Redesigning a minibinder against the outer-membrane lipoprotein carrier protein

The target was the outer-membrane lipoprotein carrier protein from Pseudomonadota.

Target sequence: MTMTLKTTLIAAAMLFAGAAHATALDQFKSFVAGTKSARGEFTQTQVRTSGKPGKTSSGTFVFSRPGKFIWTYQKPYEQLLQADGDTLYLYDKDLNQVTTRKLGGALGSSPAAILFGSNDLEKNFTLSEAGTHDGLEWLNATPKSKDTTFEQIGIGLKDGTPQAMELKDNFGQTVLLRFTSFQRNPALGAQAFKFDVPKGAEVVNQ

Starting minibinder: MTEEERKKAEEELFEEALAFLEKQGEALKNPERKQKAVERIEELIREGKKGELDSPAMQLFTTERIFFGR

Predicted starting complex, target first:
Amino acid sequence: MTMTLKTTLIAAAMLFAGAAHATALDQFKSFVAGTKSARGEFTQTQVRTSGKPGKTSSGTFVFSRPGKFIWTYQKPYEQLLQADGDTLYLYDKDLNQVTTRKLGGALGSSPAAILFGSNDLEKNFTLSEAGTHDGLEWLNATPKSKDTTFEQIGIGLKDGTPQAMELKDNFGQTVLLRFTSFQRNPALGAQAFKFDVPKGAEVVNQ
Amino acid sequence: MTEEERKKAEEELFEEALAFLEKQGEALKNPERKQKAVERIEELIREGKKGELDSPAMQLFTTERIFFGR
Repeated sequence: MTMTLKTTLIAAAMLFAGAAHATALDQFKSFVAGTKSARGEFTQTQVRTSGKPGKTSSGTFVFSRPGKFIWTYQKPYEQLLQADGDTLYLYDKDLNQVTTRKLGGALGSSPAAILFGSNDLEKNFTLSEAGTHDGLEWLNATPKSKDTTFEQIGIGLKDGTPQAMELKDNFGQTVLLRFTSFQRNPALGAQAFKFDVPKGAEVVNQ
Repeated sequence: MTEEERKKAEEELFEEALAFLEKQGEALKNPERKQKAVERIEELIREGKKGELDSPAMQLFTTERIFFGR
């Protein structure tokens, strides 16, 4: 009798734990724990308070947590953001200018910290469930710092993988990111994140 | 949010973008690049009257906010 009750309770608890594991927070924590690196493609659209979308940008990304990434805007305007684990570089082709900053202060409570920062996200963000919409399970990350202009960052997940992000700013605008491809833990070269300053570019340290 | 409040919020966004671009121009040592940055700021002001969110200058400012926390 006693061993049968213990066995039944353990099985019921495991089923309950399995069902509870489907939340956006659980999916995101599992993703962060299981994903050292990733590569893929994205689209980005600024949406006004009225709901009217702007034009869509697109590009590629590759990252290795923590603090190494390349985020490349390809269309309509070329920009490159690259971090080597210590320094964050922004290259704007139209200005032929590279802006540099130390990575630690730059990512902090920024939206980029969600994908590229340390696994200890609760240091800089308050995390909460935001329900289901558009076929995704949503997690909200609210920055703890007042120095950011984004007041809420949504991460939409499906089958344990990020599919979208919604960045709500203090001006009533939303930046929508959609990951059009997402490969977890690809093989990466030893020099994948080394940054080389483009010829003739002016370097500005911030 | 009322329509008037939305318009004011968008104007504030463009004003912050302009302040950011002016600061980038001030950091440039090359006088020709300073002039080009000023011309881009003036272009952003004209496009701001149209409510344009997808210009190169606005993409740079959005990138700044996403990756640098400003």

Every structure and outcome described here came from computational prediction, with nothing measured in a laboratory.

1. The first variant carried T63I, in the binder's third helix, where threonine had hydrogen-bonded to target Q79 and rested against L81. It ranked better than the starting design. Isoleucine gave up the hydrogen bond but stayed against Q79 and L81 and also reached target Y73, suggesting that this partly hydrophobic patch valued extra nonpolar surface over a hydroxyl group. The variant became the template, the design on which further substitutions were made and against which they were judged.

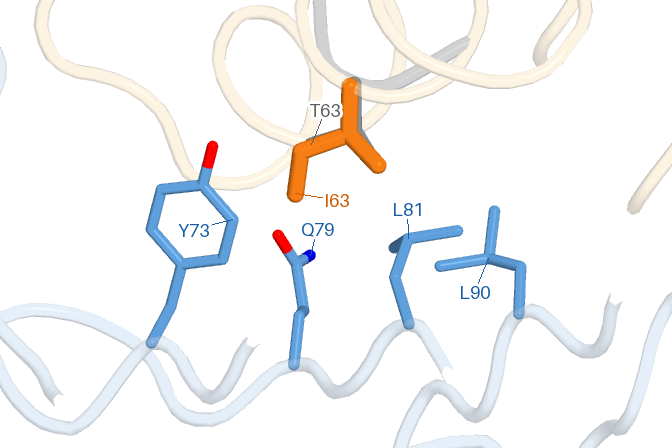
T63I with the old side chain in gray, the new one in orange, and target Y73, Q79, L81 and L90 in blue. The close-ups each come from a single predicted structure, whose polar contacts are dashed; the discussion ignores those that don't recur across predictions.

2. E10Y and I66R were made together. In the first helix, E10 had formed a salt bridge with target R48 and a hydrogen bond with T49; in the third, I66 had nestled against target F150 and L167 while its backbone bonded to that of A112. Predicted binding was sharply reduced. Y10 only grazed target F171 and Q173, while R66 met Q46, F150 and V175 but lost L167 and the backbone bond. Placing a charge among hydrophobic residues and breaking the salt bridge were both plausible costs, and the pair was discarded.

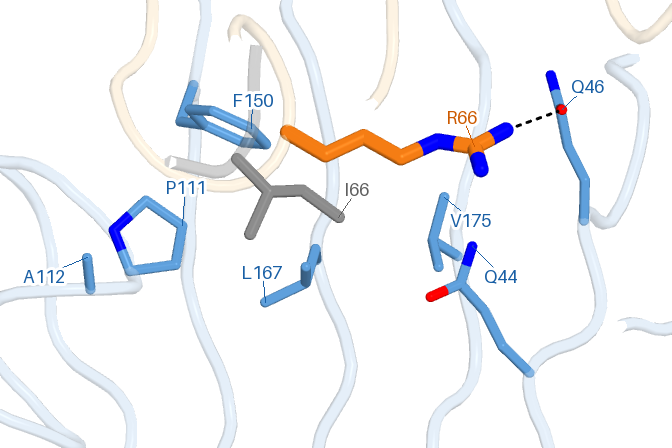
I66R among target Q46, A112, F150, L167 and V175.

3. P56A replaced a proline at the start of the third helix that had leaned on target Y77. The variant ranked far worse and was dropped. It could no longer be placed on the target with confidence, so no new contacts could be read. Proline both restricts the backbone and sits well against aromatic rings, and either property may have mattered.

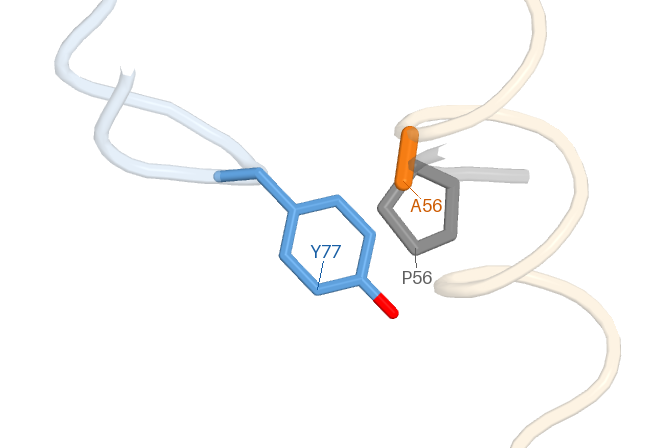
P56A beside target Y77.

4. L60D put an acidic residue into the third helix, where leucine had touched target Q79 and L90. This was predicted to be highly damaging, and leucine stayed. Aspartate kept only a faint contact with Q79, and the binder also lost more distant contacts with target Q97, E202 and N96. The likely cost in this template was the loss of hydrophobic contact with L90, which a short, charged side chain could not supply.

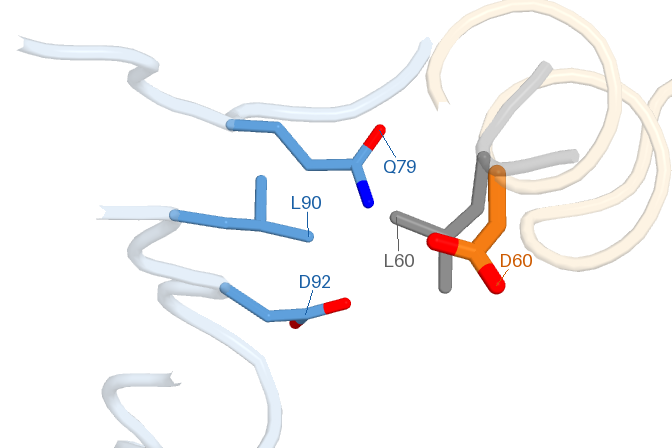
L60D with target Q79, L90 and D92.

5. E10Y was paired with P56R, changing the glutamate that had engaged target R48 and T49 and the proline that had met Y77. The result was expected to be a much weaker binder and was set aside. No reliable bound arrangement emerged. Removing the proline may have been enough, as it had been with alanine, although a contribution from E10Y could not be excluded.

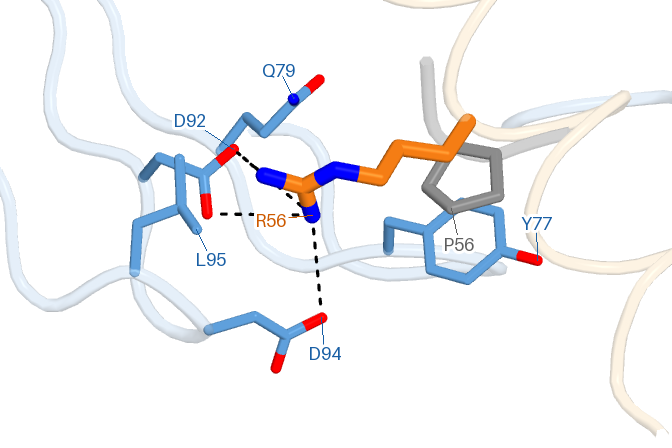
P56R with target Y77, Q79, D92, D94 and L95.

6. E12W and D54T altered the first helix and the loop before the third. E12 had lain against target F171, while D54 had touched target G54 and K55 and made hydrogen bonds with the K55 backbone and Y77. The pair ranked far worse and was not kept. Tryptophan reached target T149 as well as F171, but threonine merely brushed Q46, G54 and K55. Along the first helix, binder E5 and K8 gained contact with F171 as L13 lost it, and R6 and E10 let go of T49. Either the loosened loop or the rearranged helix contacts could have been responsible.

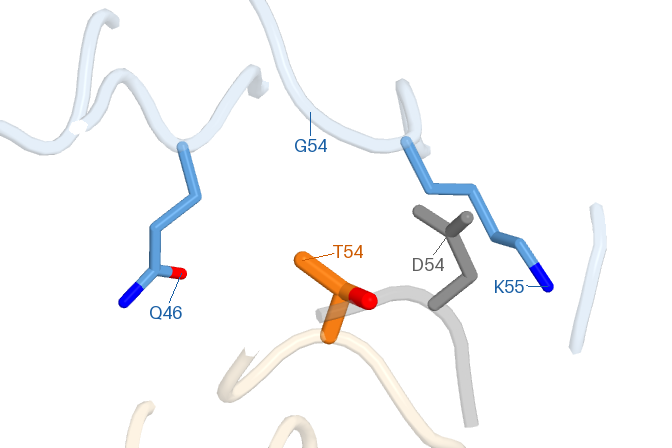
D54T near target Q46, G54 and K55.

7. P56V put a branched hydrophobic side chain in place of the binder proline next to target Y77. It was expected to reduce affinity greatly, so proline was retained. Once again, the binder had no dependable position on the target. Since neither alanine nor valine could stand in, the requirement seemed to be proline's ring or backbone geometry, beyond simple nonpolar character.

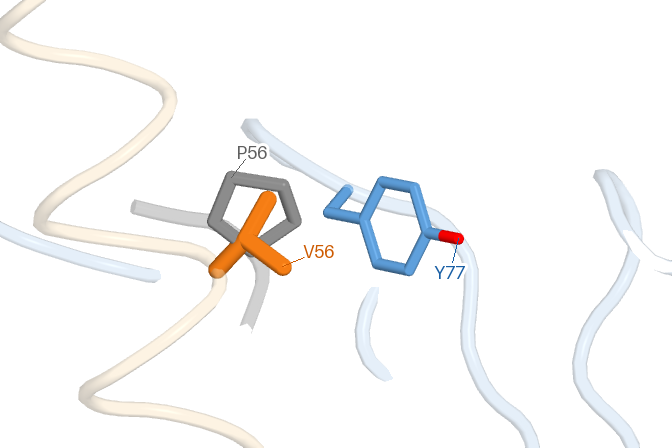
P56V beside target Y77.

8. I66L exchanged one isomer for another at the third-helix position that had contacted target F150, L167 and the A112 backbone. The substitution was predicted to be tolerated, with no clear gain, and the template kept isoleucine. Leucine preserved the backbone hydrogen bond and the F150 contact while trading L167 for target P111. The pocket apparently allowed some variation in the shape of a hydrophobic occupant.

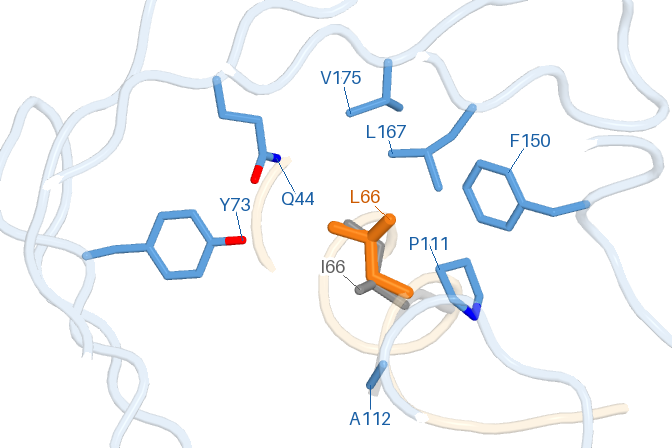
I66L among target P111, A112, F150 and L167.

9. F14D and E52Y changed binder residues near target R48: F14, in the first helix, had only skimmed it, and E52, in the loop before the third, had hydrogen-bonded to it through its own backbone. Predicted binding was greatly reduced, and neither substitution was carried forward. The modelled placement was too uncertain for contacts to explain the result. Replacing phenylalanine with a charge might have disturbed the binder's own fold, but the tyrosine could also have been at fault.

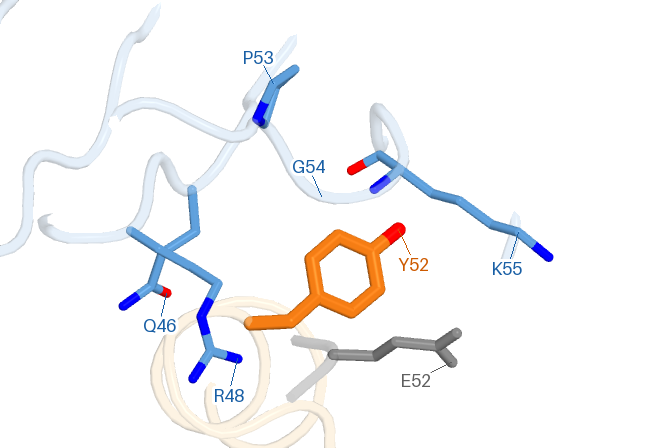
E52Y, with the variant laid onto the template's pose, near target Q46, R48, P53, G54 and K55.

10. Q24R and G48H came next. In the first helix, Q24 had hydrogen-bonded to target T99 and, through its backbone, to Q97; G48, in the second helix, had made no lasting contact with the target. The combination was predicted to be advantageous and became the new template, with T63I retained. Arginine kept glutamine's bonds and added a side-chain hydrogen bond to Q97, while histidine stayed unengaged. Elsewhere, binder K36 met target L95, and binder R65 bonded to target T149. Arginine's long reach and hydrogen-bond donors offered a plausible explanation, but replacing glycine can also steady a helix, so neither substitution could be credited alone.

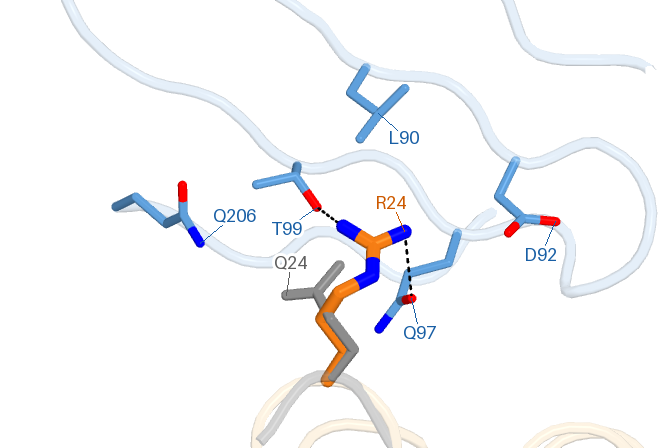
Q24R with target L90, D92, Q97, T99 and Q206.

11. T2S trimmed a residue at the binder's N-terminus that had no persistent contact with the target. Predicted binding was essentially unchanged, and the template stayed as it was. Serine found no partner either, consistent with a conservative change away from the interface.

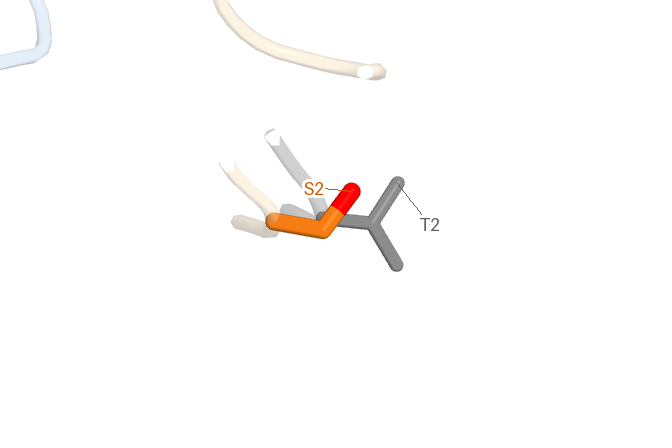
T2S, with no target residue close enough to be drawn.

12. E12D and R33K each preserved a charge. Binder E12 had lightly touched target F171 in this template, whereas R33, in the second helix, had formed a salt bridge with target E202, bonded to the backbones of L95 and G200, and lain along L95 and N96. The variant ranked about the same and was not adopted. Aspartate settled against F171; lysine stayed on L95 and bonded to the target D94 backbone, without the salt bridge. Arginine's network therefore looked replaceable, unless the change at position 12 had offset its loss.

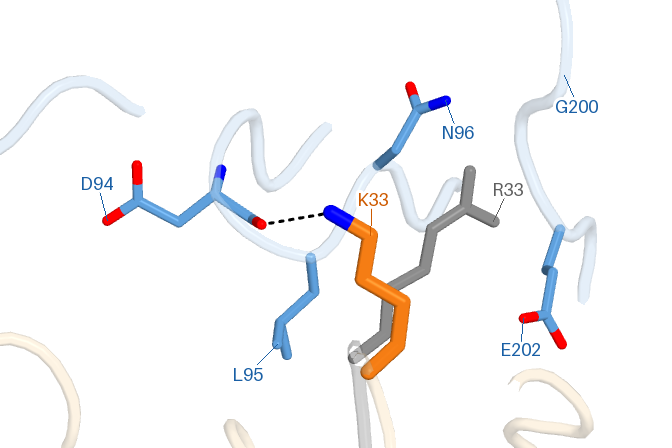
R33K with target D94, L95, N96, G200 and E202.

13. A9E lengthened and charged a first-helix residue that had sat against target F171. This was expected to reduce affinity, and alanine was kept. Glutamate made no stable contact with the target, and binder L13 lost F171, R6 lost T49 and R24 lost T99. New contacts with target K55 and R48 did not make up the difference. A small nonpolar side chain probably let the helix lie close to the aromatic ring.

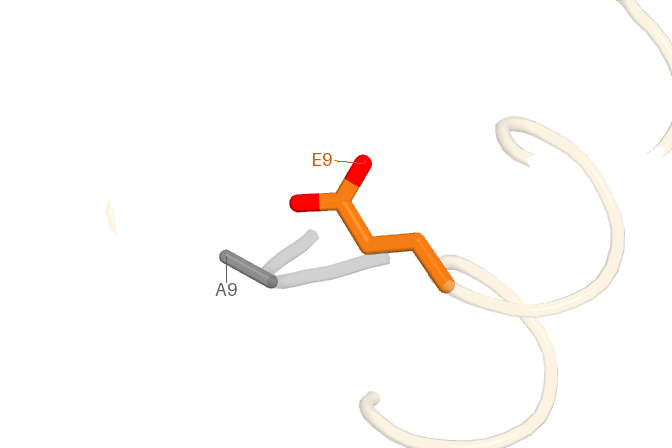
A9E, with the old binder laid onto the new pose and no target residue close enough to be drawn.

14. L60D was tried again, now on the template containing Q24R and G48H, where binder L60 had rested only on target Q79. This time it was predicted to be tolerated, ranking about level with the template, which kept leucine. Aspartate hydrogen-bonded to Q79, despite lying near the like charge of target D92. Leucine had no L90 contact to lose here, which, together with the new bond, may explain why the same substitution had cost so much more in variant 4.

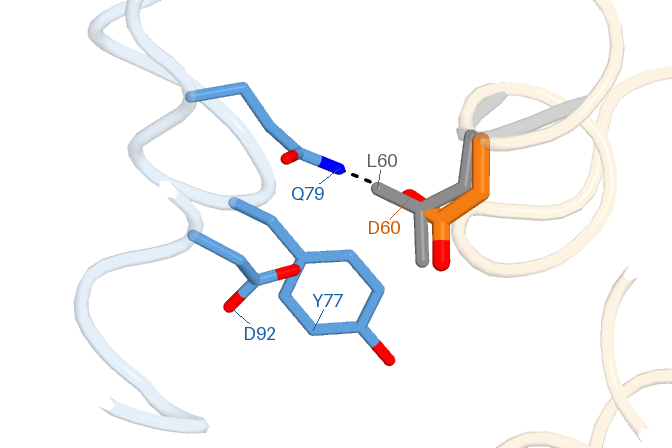
L60D with target Y77, Q79 and D92.

15. T62N and R70T changed the third helix and the C-terminus. T62 had made only glancing contact with target Q44, Q46 and V175, while the backbone of R70 had hydrogen-bonded to target T149. The variant ranked far worse and was rejected. Asparagine remained loosely near Q44 and Q46, and threonine left T149 for a marginal contact with target R101. The binder shifted, pulling R6 away from target T49 and both A9 and L13 away from F171. Loss of the terminal anchor may have contributed, though the two substitutions were not tested separately.

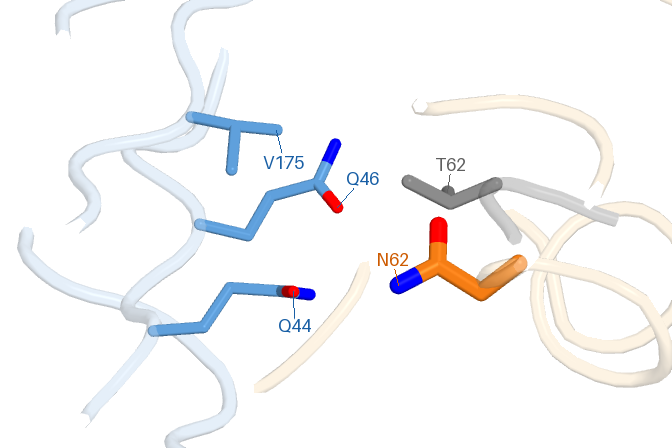
T62N near target Q44, Q46 and V175.

The best design overall was variant 10, which carried T63I, Q24R and G48H. It ranked far better than the starting design, and its interface was predicted with confidence.

Final minibinder: MTEEERKKAEEELFEEALAFLEKRGEALKNPERKQKAVERIEELIREHKKGELDSPAMQLFTIERIFFGR

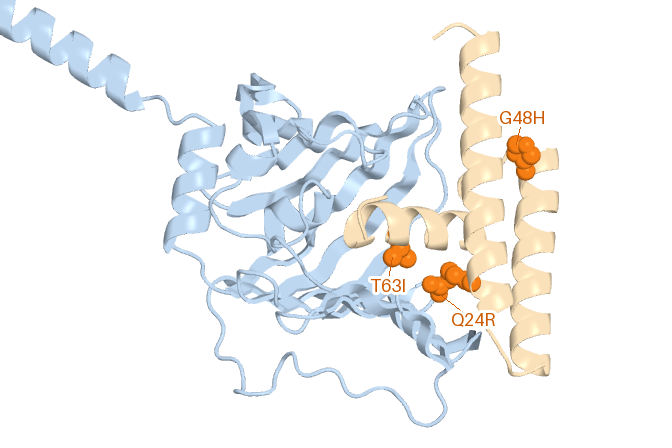
The final complex, with the target in pale blue, the binder in pale orange and the side chains that differ from the start as orange spheres.

Against this target, the predictions favored a hydrophobic face on the binder's third helix. Isoleucine was preferred to threonine at position 63, against target Y73, Q79 and L81, and either isoleucine or leucine suited position 66, beside target F150. Binder F67 lay among target F69, W71, L81, A112 and F116, and binder F68 against target L88, L90, T99 and R101, although neither was varied. Proline was strongly favored at position 56, next to target Y77, while the need for leucine at 60 depended on the template.

Around that core, the predictions favored a small residue at binder position 9, which met target F171 alongside L13, and arginine at 24, bonding to target Q97 and T99, in combination with histidine at 48. Complementary charges lined the modelled interface: binder R40 paired with target D92 and D94, R65 with D169, and E52 and D54 with R48. The changes to avoid, by these predictions, were replacing P56 and putting glutamate at position 9. Arginine at 66 and substitutions that disturbed the polar contacts of binder E10, E52, D54 or R70 also looked unfavorable, though that evidence came only from paired substitutions.